Mutational analysis of a minibinder against a bacterial glutathione peroxidase

The target was a glutathione peroxidase from Gammaproteobacteria, or possibly one domain of it, and the binder was a helical protein of 64 residues.

Target sequence: MKHLAKITIIGLLCLANTSLSYASCDPLLNYESKRLHSSKSIDFCQAFEGKTLLIVNTASRCGFTPQLSQLEALYQKYKDEGLEIVGFPSNSFRQELATEAETASVCFKNFGVSFTMLAPSYVTGPQQNDFYKMLKQRTEKSPNWNFNKFLISSDLSSISLFRSQVTPLDSVLEEAIKRSLN

Starting binder: NDYTPEDLRAILDQHRQMLNEFREEGTVSDRDLARLADILRRMAASTDPDEKLRLVFEFERVLM

Predicted structure:
Amino acid sequence: MKHLAKITIIGLLCLANTSLSYASCDPLLNYESKRLHSSKSIDFCQAFEGKTLLIVNTASRCGFTPQLSQLEALYQKYKDEGLEIVGFPSNSFRQELATEAETASVCFKNFGVSFTMLAPSYVTGPQQNDFYKMLKQRTEKSPNWNFNKFLISSDLSSISLFRSQVTPLDSVLEEAIKRSLN
Amino acid sequence: NDYTPEDLRAILDQHRQMLNEFREEGTVSDRDLARLADILRRMAASTDPDEKLRLVFEFERVLM
Repeated sequence: MKHLAKITIIGLLCLANTSLSYASCDPLLNYESKRLHSSKSIDFCQAFEGKTLLIVNTASRCGFTPQLSQLEALYQKYKDEGLEIVGFPSNSFRQELATEAETASVCFKNFGVSFTMLAPSYVTGPQQNDFYKMLKQRTEKSPNWNFNKFLISSDLSSISLFRSQVTPLDSVLEEAIKRSLN
Repeated sequence: NDYTPEDLRAILDQHRQMLNEFREEGTVSDRDLARLADILRRMAASTDPDEKLRLVFEFERVLM
């Protein structure tokens, strides 16, 4: 009886300590940004922990911009299975609009995007935001153009890069998403 | 258009980098690689900012 009581108390304290420590966010999700066209912010740890994440850098004046419709369709197809899509509008490749309001009009009005869109930021180069710096640290890759996609597994153990020409639907990207959600 | 010469040079350099990656990965046909390379040569040779932008769009259309 004395040995069982000691083990139970020690085990409970260890679980409590590890549980509190483990409630802290993985560094990859240690990021906060304003939402596009909003005063509200989103905390990645709070919003995306346990989700399969598709991270896309976007632009409003790019030949690939029509992919926003396919990204929305992809989100609608898999959101209830644990897919989140996060769009990073960026002028890193000089094809974004001058104001946030114009960017929001393209995303929300013209393409009807309902997945998370963030306030504009840099995704490569000297002013690269901290999220894309962490992606670079983990993958040694950064976006080389608009509509590059990083697929992050729900346990954060796998990050895959898909370049601009890979479409969201009926593609190797959609196949990778299906595998990650299973 | 409102792109500076520096903007258009940076865009050209980015597309040269993309073409090199396509060659290494083998994800684009030899026919399309030749078309993309020709577009970049024409972009580099042009002195017209509007033509340079049309060529960026043409490059992207080859990939679609």

The site lay mostly on target loops and included Arg61 to Gly63, Phe93, Arg94, Asn144, Trp145, Arg163 and Gln165, together with the helical Phe64. The binder faced it with its N-terminal loop and its first and third helices. All structures and binding effects described here were computed, and none was measured. Throughout, mutated residues belong to the binder and their contact partners to the target.

1. The starting binder, as the initial running best, received tyrosine in place of Asp7, a first-helix residue that packed against target Arg94 and formed a salt bridge with it. The design ranked lower. The binder adopted a different pose, in which Tyr7 hydrogen-bonded to the Cys62 backbone and rested on Pro66. These contacts apparently did not repay the loss of the charge pair.

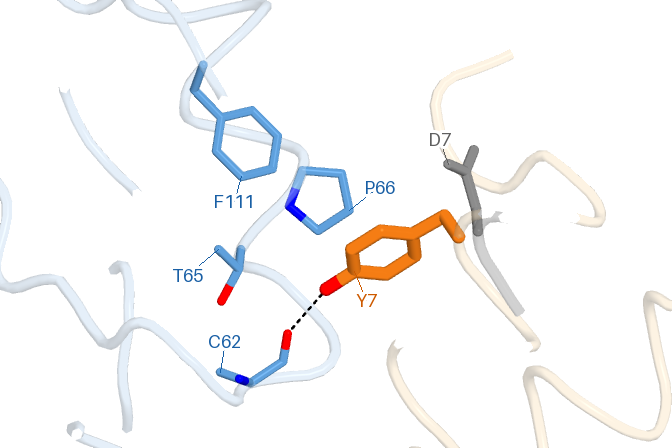
Tyrosine (orange) in place of Asp7 (gray), with target Cys62, Thr65, Pro66 and Phe111 (blue) and the old binder laid onto the new pose. Each close-up shows one of several predicted models, with close polar atoms joined by dashes; the text counts only contacts that most of the models share.

2. Phenylalanine was put in place of Glu21, which reached from the first helix to make a hydrogen bond with Asn144 and a salt bridge with Arg163. The modelled interface deteriorated sharply, and no reliable pose emerged. A phenyl ring can form neither bond, which may explain the decline.

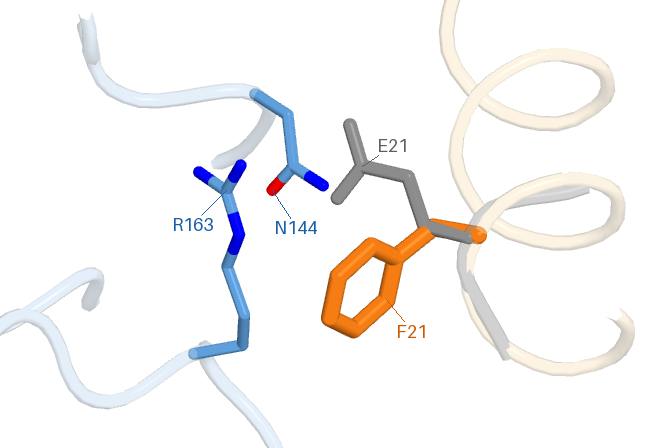
Phenylalanine in place of Glu21, laid onto the earlier pose beside target Asn144 and Arg163.

3. This design combined glutamate in place of Asp7, methionine in place of Gln14 and glutamine in place of Met64. Asp7 had paired with Arg94, Gln14 in the first helix had lain against Phe93 and Trp145, and the C-terminal Met64 had covered target Gly63 and Phe64. It ranked lower, and its placement was uncertain. A longer acid or the altered polarity beside aromatic rings could have been responsible, but the effects could not be separated.

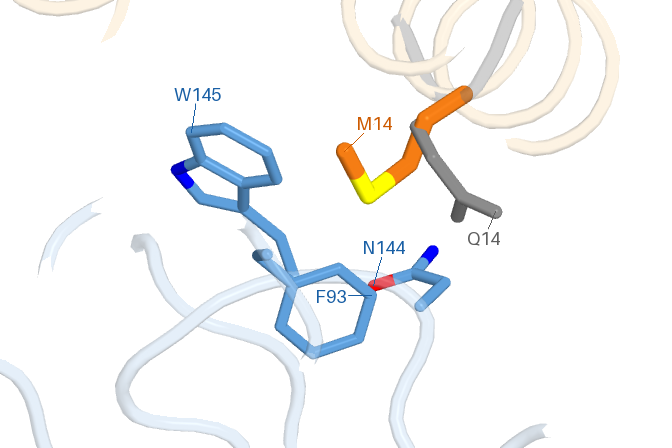
Methionine in place of Gln14, laid onto the earlier pose beside target Phe93, Asn144 and Trp145.

4. Isoleucine in place of Tyr3 was paired with serine in place of Glu60. Tyr3, in the N-terminal loop, had packed and hydrogen-bonded with target Arg61. Glu60, in the third helix, had sat against Gly63 and Phe64, hydrogen-bonding to the Gly63 backbone and to Trp145. The design ranked far lower and could not be placed reliably. Serine was probably too short to span both partners, although the loss of the tyrosine may also have mattered.

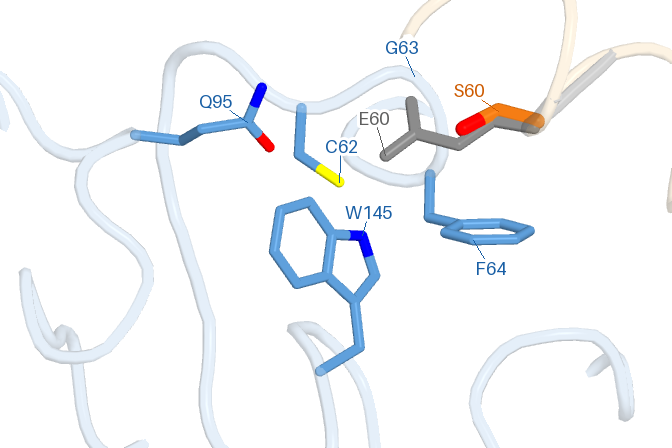
Serine in place of Glu60, laid onto the earlier pose beside target Cys62, Gly63, Phe64 and Trp145.

5. Isoleucine in place of Gln14 and tyrosine in place of Glu60 altered both the packing against Phe93 and Trp145 and the polar link between Gly63 and Trp145. A large deterioration of the modelled interface followed, with no dependable pose. Tyrosine may have been too bulky for the glutamate's position, but its effect was not isolated.

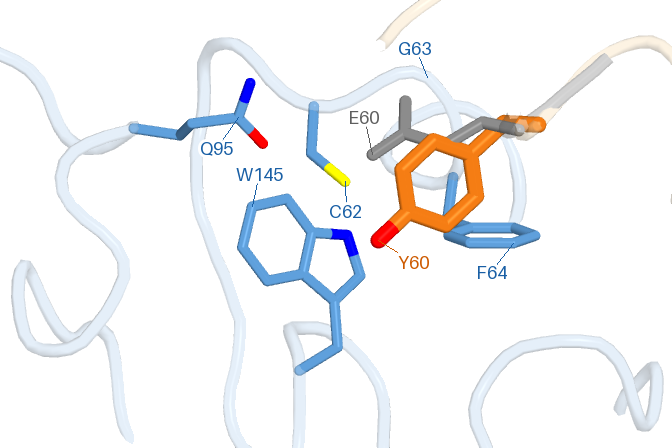
Tyrosine in place of Glu60, laid onto the earlier pose beside target Cys62, Gly63, Phe64 and Trp145.

6. The next design carried glycine in place of Asp7, glutamine in place of Met18 and serine in place of Glu60. Asp7 had engaged Arg94, while Met18, in the first helix, and Glu60 had both touched Trp145. It ranked lower, leaving the pose unresolved. Plausible causes included the removal of both carboxylates, the tendency of glycine to loosen helices and a more polar neighbour for the tryptophan.

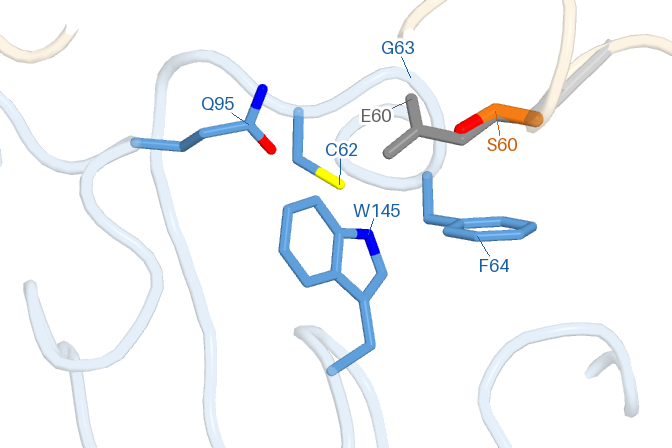
Serine in place of Glu60, laid onto the earlier pose near target Gly63, Phe64, Gln95 and Trp145.

7. Glutamine was introduced in place of Arg16, a first-helix residue with no persistent target contact. The modelled interface improved greatly, and this design became the running best. Gln16 made no lasting contact either, but the pose shifted. Binder Asp2 gained a backbone hydrogen bond to Arg94, Tyr3 left target Arg61 to bond with the Phe93 backbone, and Met18 reached Phe64. Asp7 lost its packing against Arg94 but kept the salt bridge. Removing a positive charge may have suited this arginine-rich site, although no direct contact explained the gain.

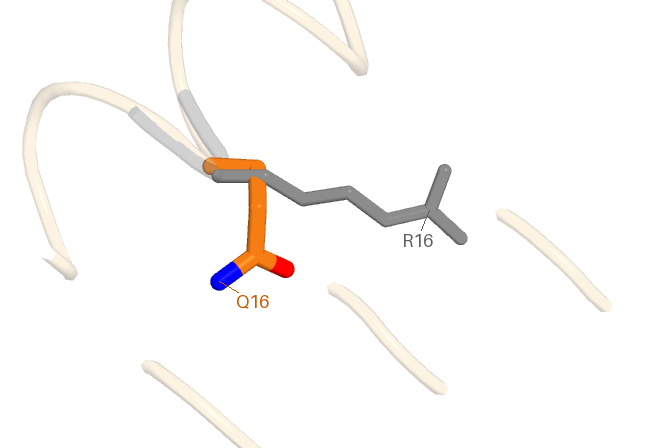
Glutamine in place of Arg16, with the old binder laid onto the new pose and no target residue near enough to draw.

8. With Gln16 retained, leucine was tested in place of Glu21, which now hydrogen-bonded to Gln165. The design ranked far lower and yielded no trustworthy pose. Together with the earlier phenylalanine, this suggested that nonpolar side chains were poorly suited to this polar part of the site.

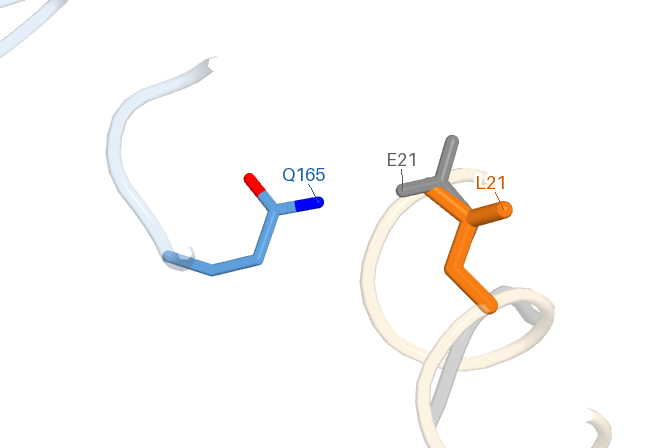
Leucine in place of Glu21, laid onto the earlier pose beside target Gln165.

9. Arginine was put in place of Ile11, a first-helix residue lying against Trp145. The modelled interface deteriorated severely, and the new contacts could not be established. The mutation probably traded a compact hydrophobic contact for a long, charged side chain that was costly to bury.

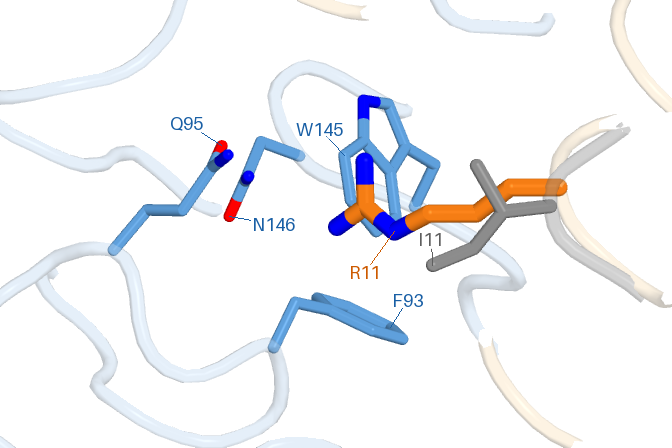
Arginine in place of Ile11, laid onto the earlier pose beside target Phe93, Gln95, Trp145 and Asn146.

10. Tyrosine in place of Asp2 accompanied glutamine in place of Phe57. Asp2 had bonded through its backbone to Arg94, and Phe57, in the third helix, had covered Cys62 and Gly63. The pair ranked far lower, without a well-defined pose. Glycine leaves the backbone open to a flat ring, so losing Phe57 may have been costly, though the loop mutation could have contributed.

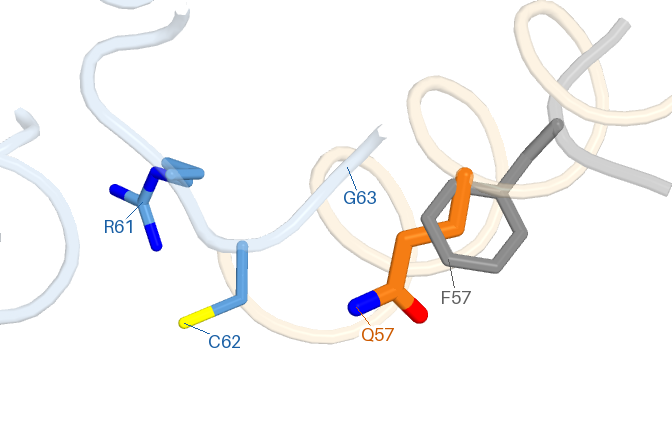
Glutamine in place of Phe57, with target Arg61, Cys62 and Gly63.

11. The third helix received tryptophan in place of Val56, which only grazed Trp145, and histidine in place of Glu60, which bridged Gly63 and Trp145. The modelled interface deteriorated greatly, and the binder's position was uncertain. Crowding by the new tryptophan and loss of the glutamate's hydrogen bonds were both plausible causes.

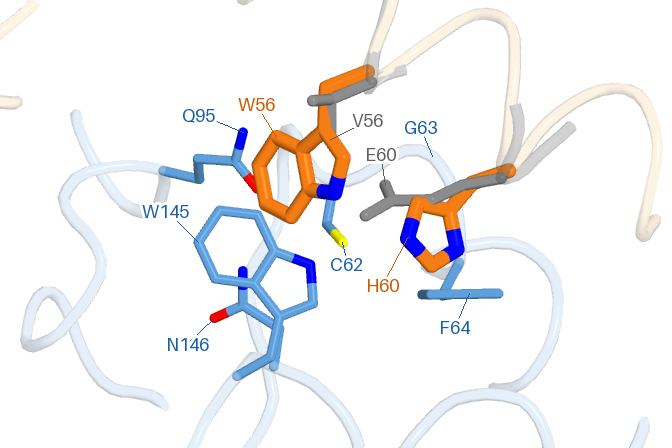
Histidine in place of Glu60 and tryptophan in place of Val56, laid onto the earlier pose beside target Gly63, Phe64 and Trp145.

12. This design had tyrosine in place of Asp7, tryptophan in place of Val56 and phenylalanine in place of the binder's own Arg61. Asp7 had paired with Arg94, Val56 had brushed Trp145, and the third-helix arginine had lain against Gly63 and Pro66, hydrogen-bonding to the Gly63 backbone. It ranked far lower and gave no credible pose. The added rings may have crowded the interface while removing useful polar contacts.

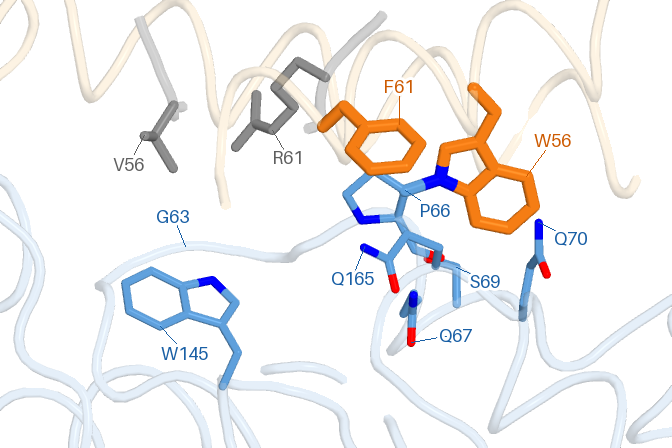
Phenylalanine in place of binder Arg61 and tryptophan in place of Val56, with target Gly63, Pro66, Gln67 and Trp145.

13. Glycine in place of Asp2, whose backbone bonded to Arg94, was combined with leucine in place of His15, a first-helix neighbour of Trp145. The design ranked higher and became the running best. Leu15 kept the tryptophan contact, while Gly2 only skimmed target Arg61. As the pose shifted, Tyr3 moved from Phe93 and Arg94 to target Arg61 and Gln95, Asp7 packed against Arg94 again, and Met18 left Phe64. Leucine may have offered the indole a more hydrophobic partner, or glycine may have freed the loop.

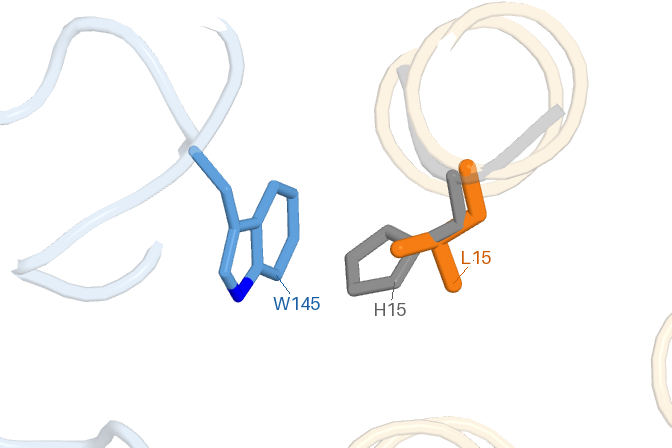
Leucine in place of His15 beside target Trp145, with the old binder laid onto the new pose.

14. To this background were added valine in place of Ala10, which touched Arg94 from the first helix, and arginine in place of Asp30, a second-helix residue without a regular partner. The ranking was essentially unchanged, and neither mutation was kept. Val10 still met Arg94, while a salt bridge between binder Glu25 and target Arg163 disappeared. The extra bulk seemed to add little, unless opposing effects cancelled.

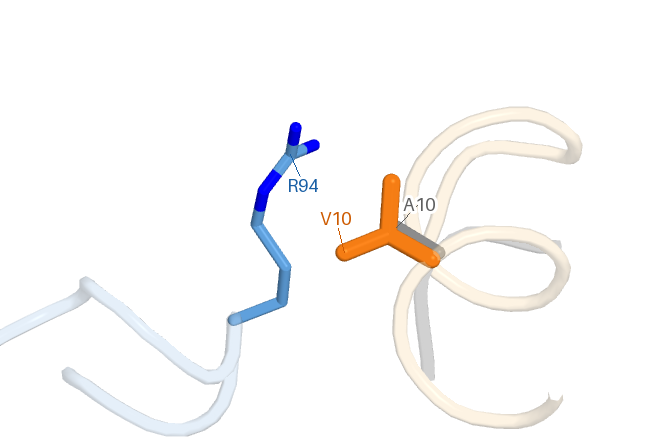
Valine in place of Ala10, with target Arg94.

15. Alanine was tested in place of Leu53, a third-helix residue with no sustained target contact. The design ranked about level with the running best, which was retained. Ala53 likewise had no partner, the likely reason for its small effect. Elsewhere, the backbone of binder Asn1 hydrogen-bonded to target Arg61, Tyr3 gained a hydrogen bond to Gln95, and Phe57 lost contact with Cys62.

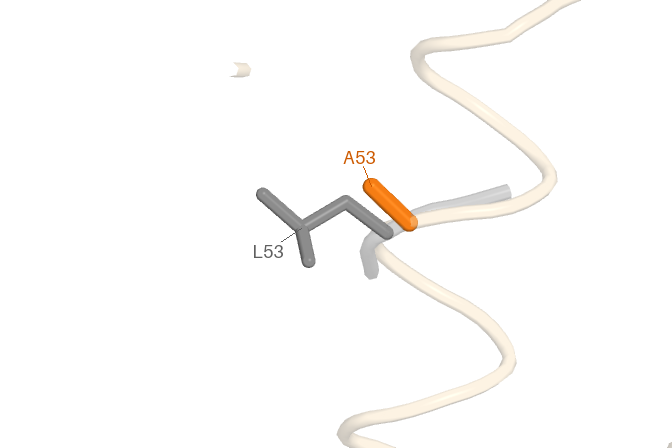
Alanine in place of Leu53, with no target residue near enough to draw.

16. Asparagine in place of Tyr3, isoleucine in place of Gln14 and tyrosine in place of Met18 were introduced together. Tyr3 had rested on target Arg61 and Gln95, Met18 on Asn144 and Trp145, and Gln14 on Phe93 and Trp145, with a hydrogen bond to the Asn144 backbone. The modelled interface deteriorated sharply. Asn3 hydrogen-bonded to target Arg61 and the Arg94 backbone, Ile14 and Tyr18 kept their predecessors' packing partners, and binder Asn1 and Val56 gained contacts. However, the bond to the Asn144 backbone vanished and Ile11 left Trp145, suggesting that the fit around the tryptophan outweighed gains elsewhere.

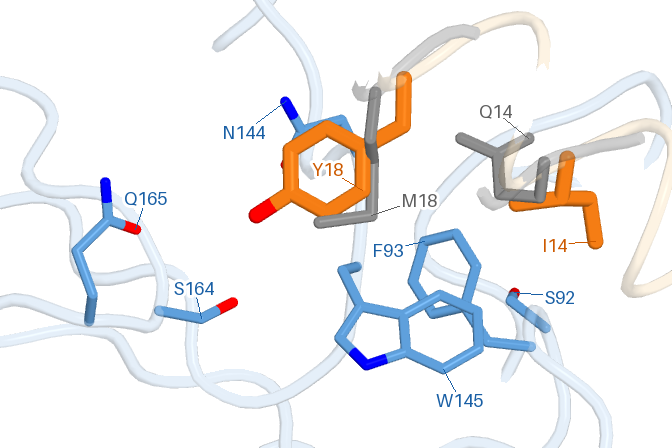
Isoleucine in place of Gln14 and tyrosine in place of Met18, with target Phe93, Asn144, Trp145 and Gln165.

17. This design carried phenylalanine in place of Ala10, leucine in place of Phe22 and alanine in place of Leu53. Ala10 had touched Arg94, Phe22 had just reached Gln165 from the first helix, and Leu53 had lacked a partner. It ranked higher and became the running best. Phe10 packed against both Phe93 and Arg94, whereas Leu22 remained marginal and Ala53 unengaged. Tyr3 gained a hydrogen bond to Gln95, Glu60 gained packing against Gly63, and binder Glu25 lost its salt bridge to Arg163. Since Ala53 alone had been neutral, the new ring beside an aromatic and a cationic side chain was a plausible cause, but it was not separated from Leu22.

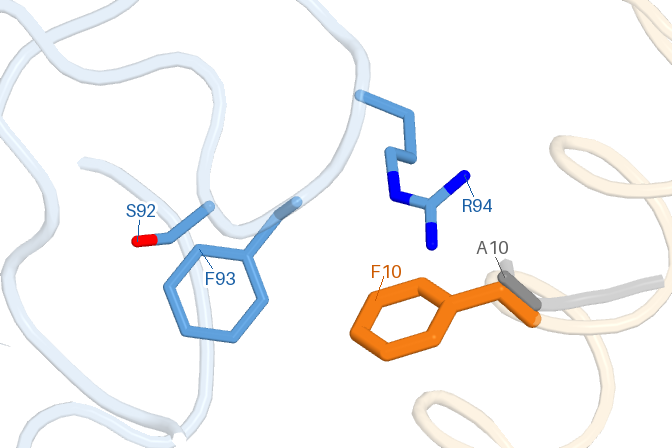
Phenylalanine in place of Ala10, with target Ser92, Phe93 and Arg94.

Design 17 was the best overall, carrying Gly2, Phe10, Leu15, Gln16, Leu22 and Ala53. It ranked far higher than the starting binder, and its interface was predicted with confidence.

Final binder: NGYTPEDLRFILDQLQQMLNELREEGTVSDRDLARLADILRRMAASTDPDEKARLVFEFERVLM

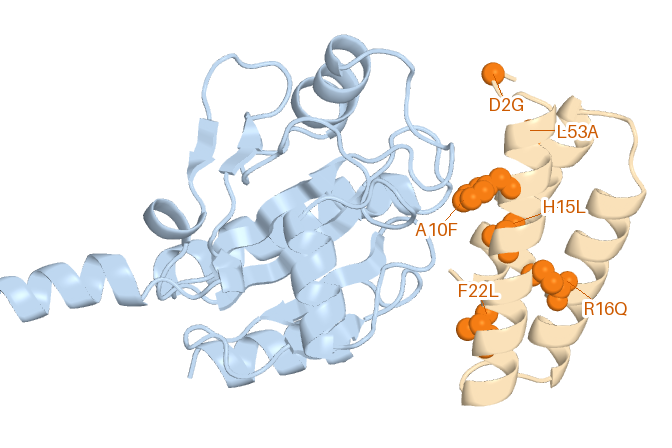
The final complex, with the target pale blue, the binder pale orange and the side chains that differ from the start as orange spheres.

The predictions favored a binder that surrounded target Trp145 with the nonpolar Ile11, Leu15 and Met18, alongside Gln14, which could both pack and hydrogen-bond. An aromatic residue at binder position 10 appeared to extend this surface over target Phe93 and Arg94. Binder Phe57, Leu63 and Met64 supplied hydrophobic cover for target Gly63 and Phe64, while Tyr3 lay against target Arg61 and Gln95. Acidic side chains completed the predicted interface, with Glu6 and Asp7 facing Arg94, Glu21 facing Asn144 and Arg163, and Glu60 linking the Gly63 backbone to Trp145. Neutral glutamine was strongly preferred to arginine at binder position 16.

The predictions disfavored arginine at binder position 11, nonpolar residues at 21 and tyrosine at 7. Every design that replaced Tyr3, Gln14, Met18, Phe57 or Glu60, or put tryptophan at 56, also ranked lower, although those mutations always came in combination and their individual costs remained uncertain.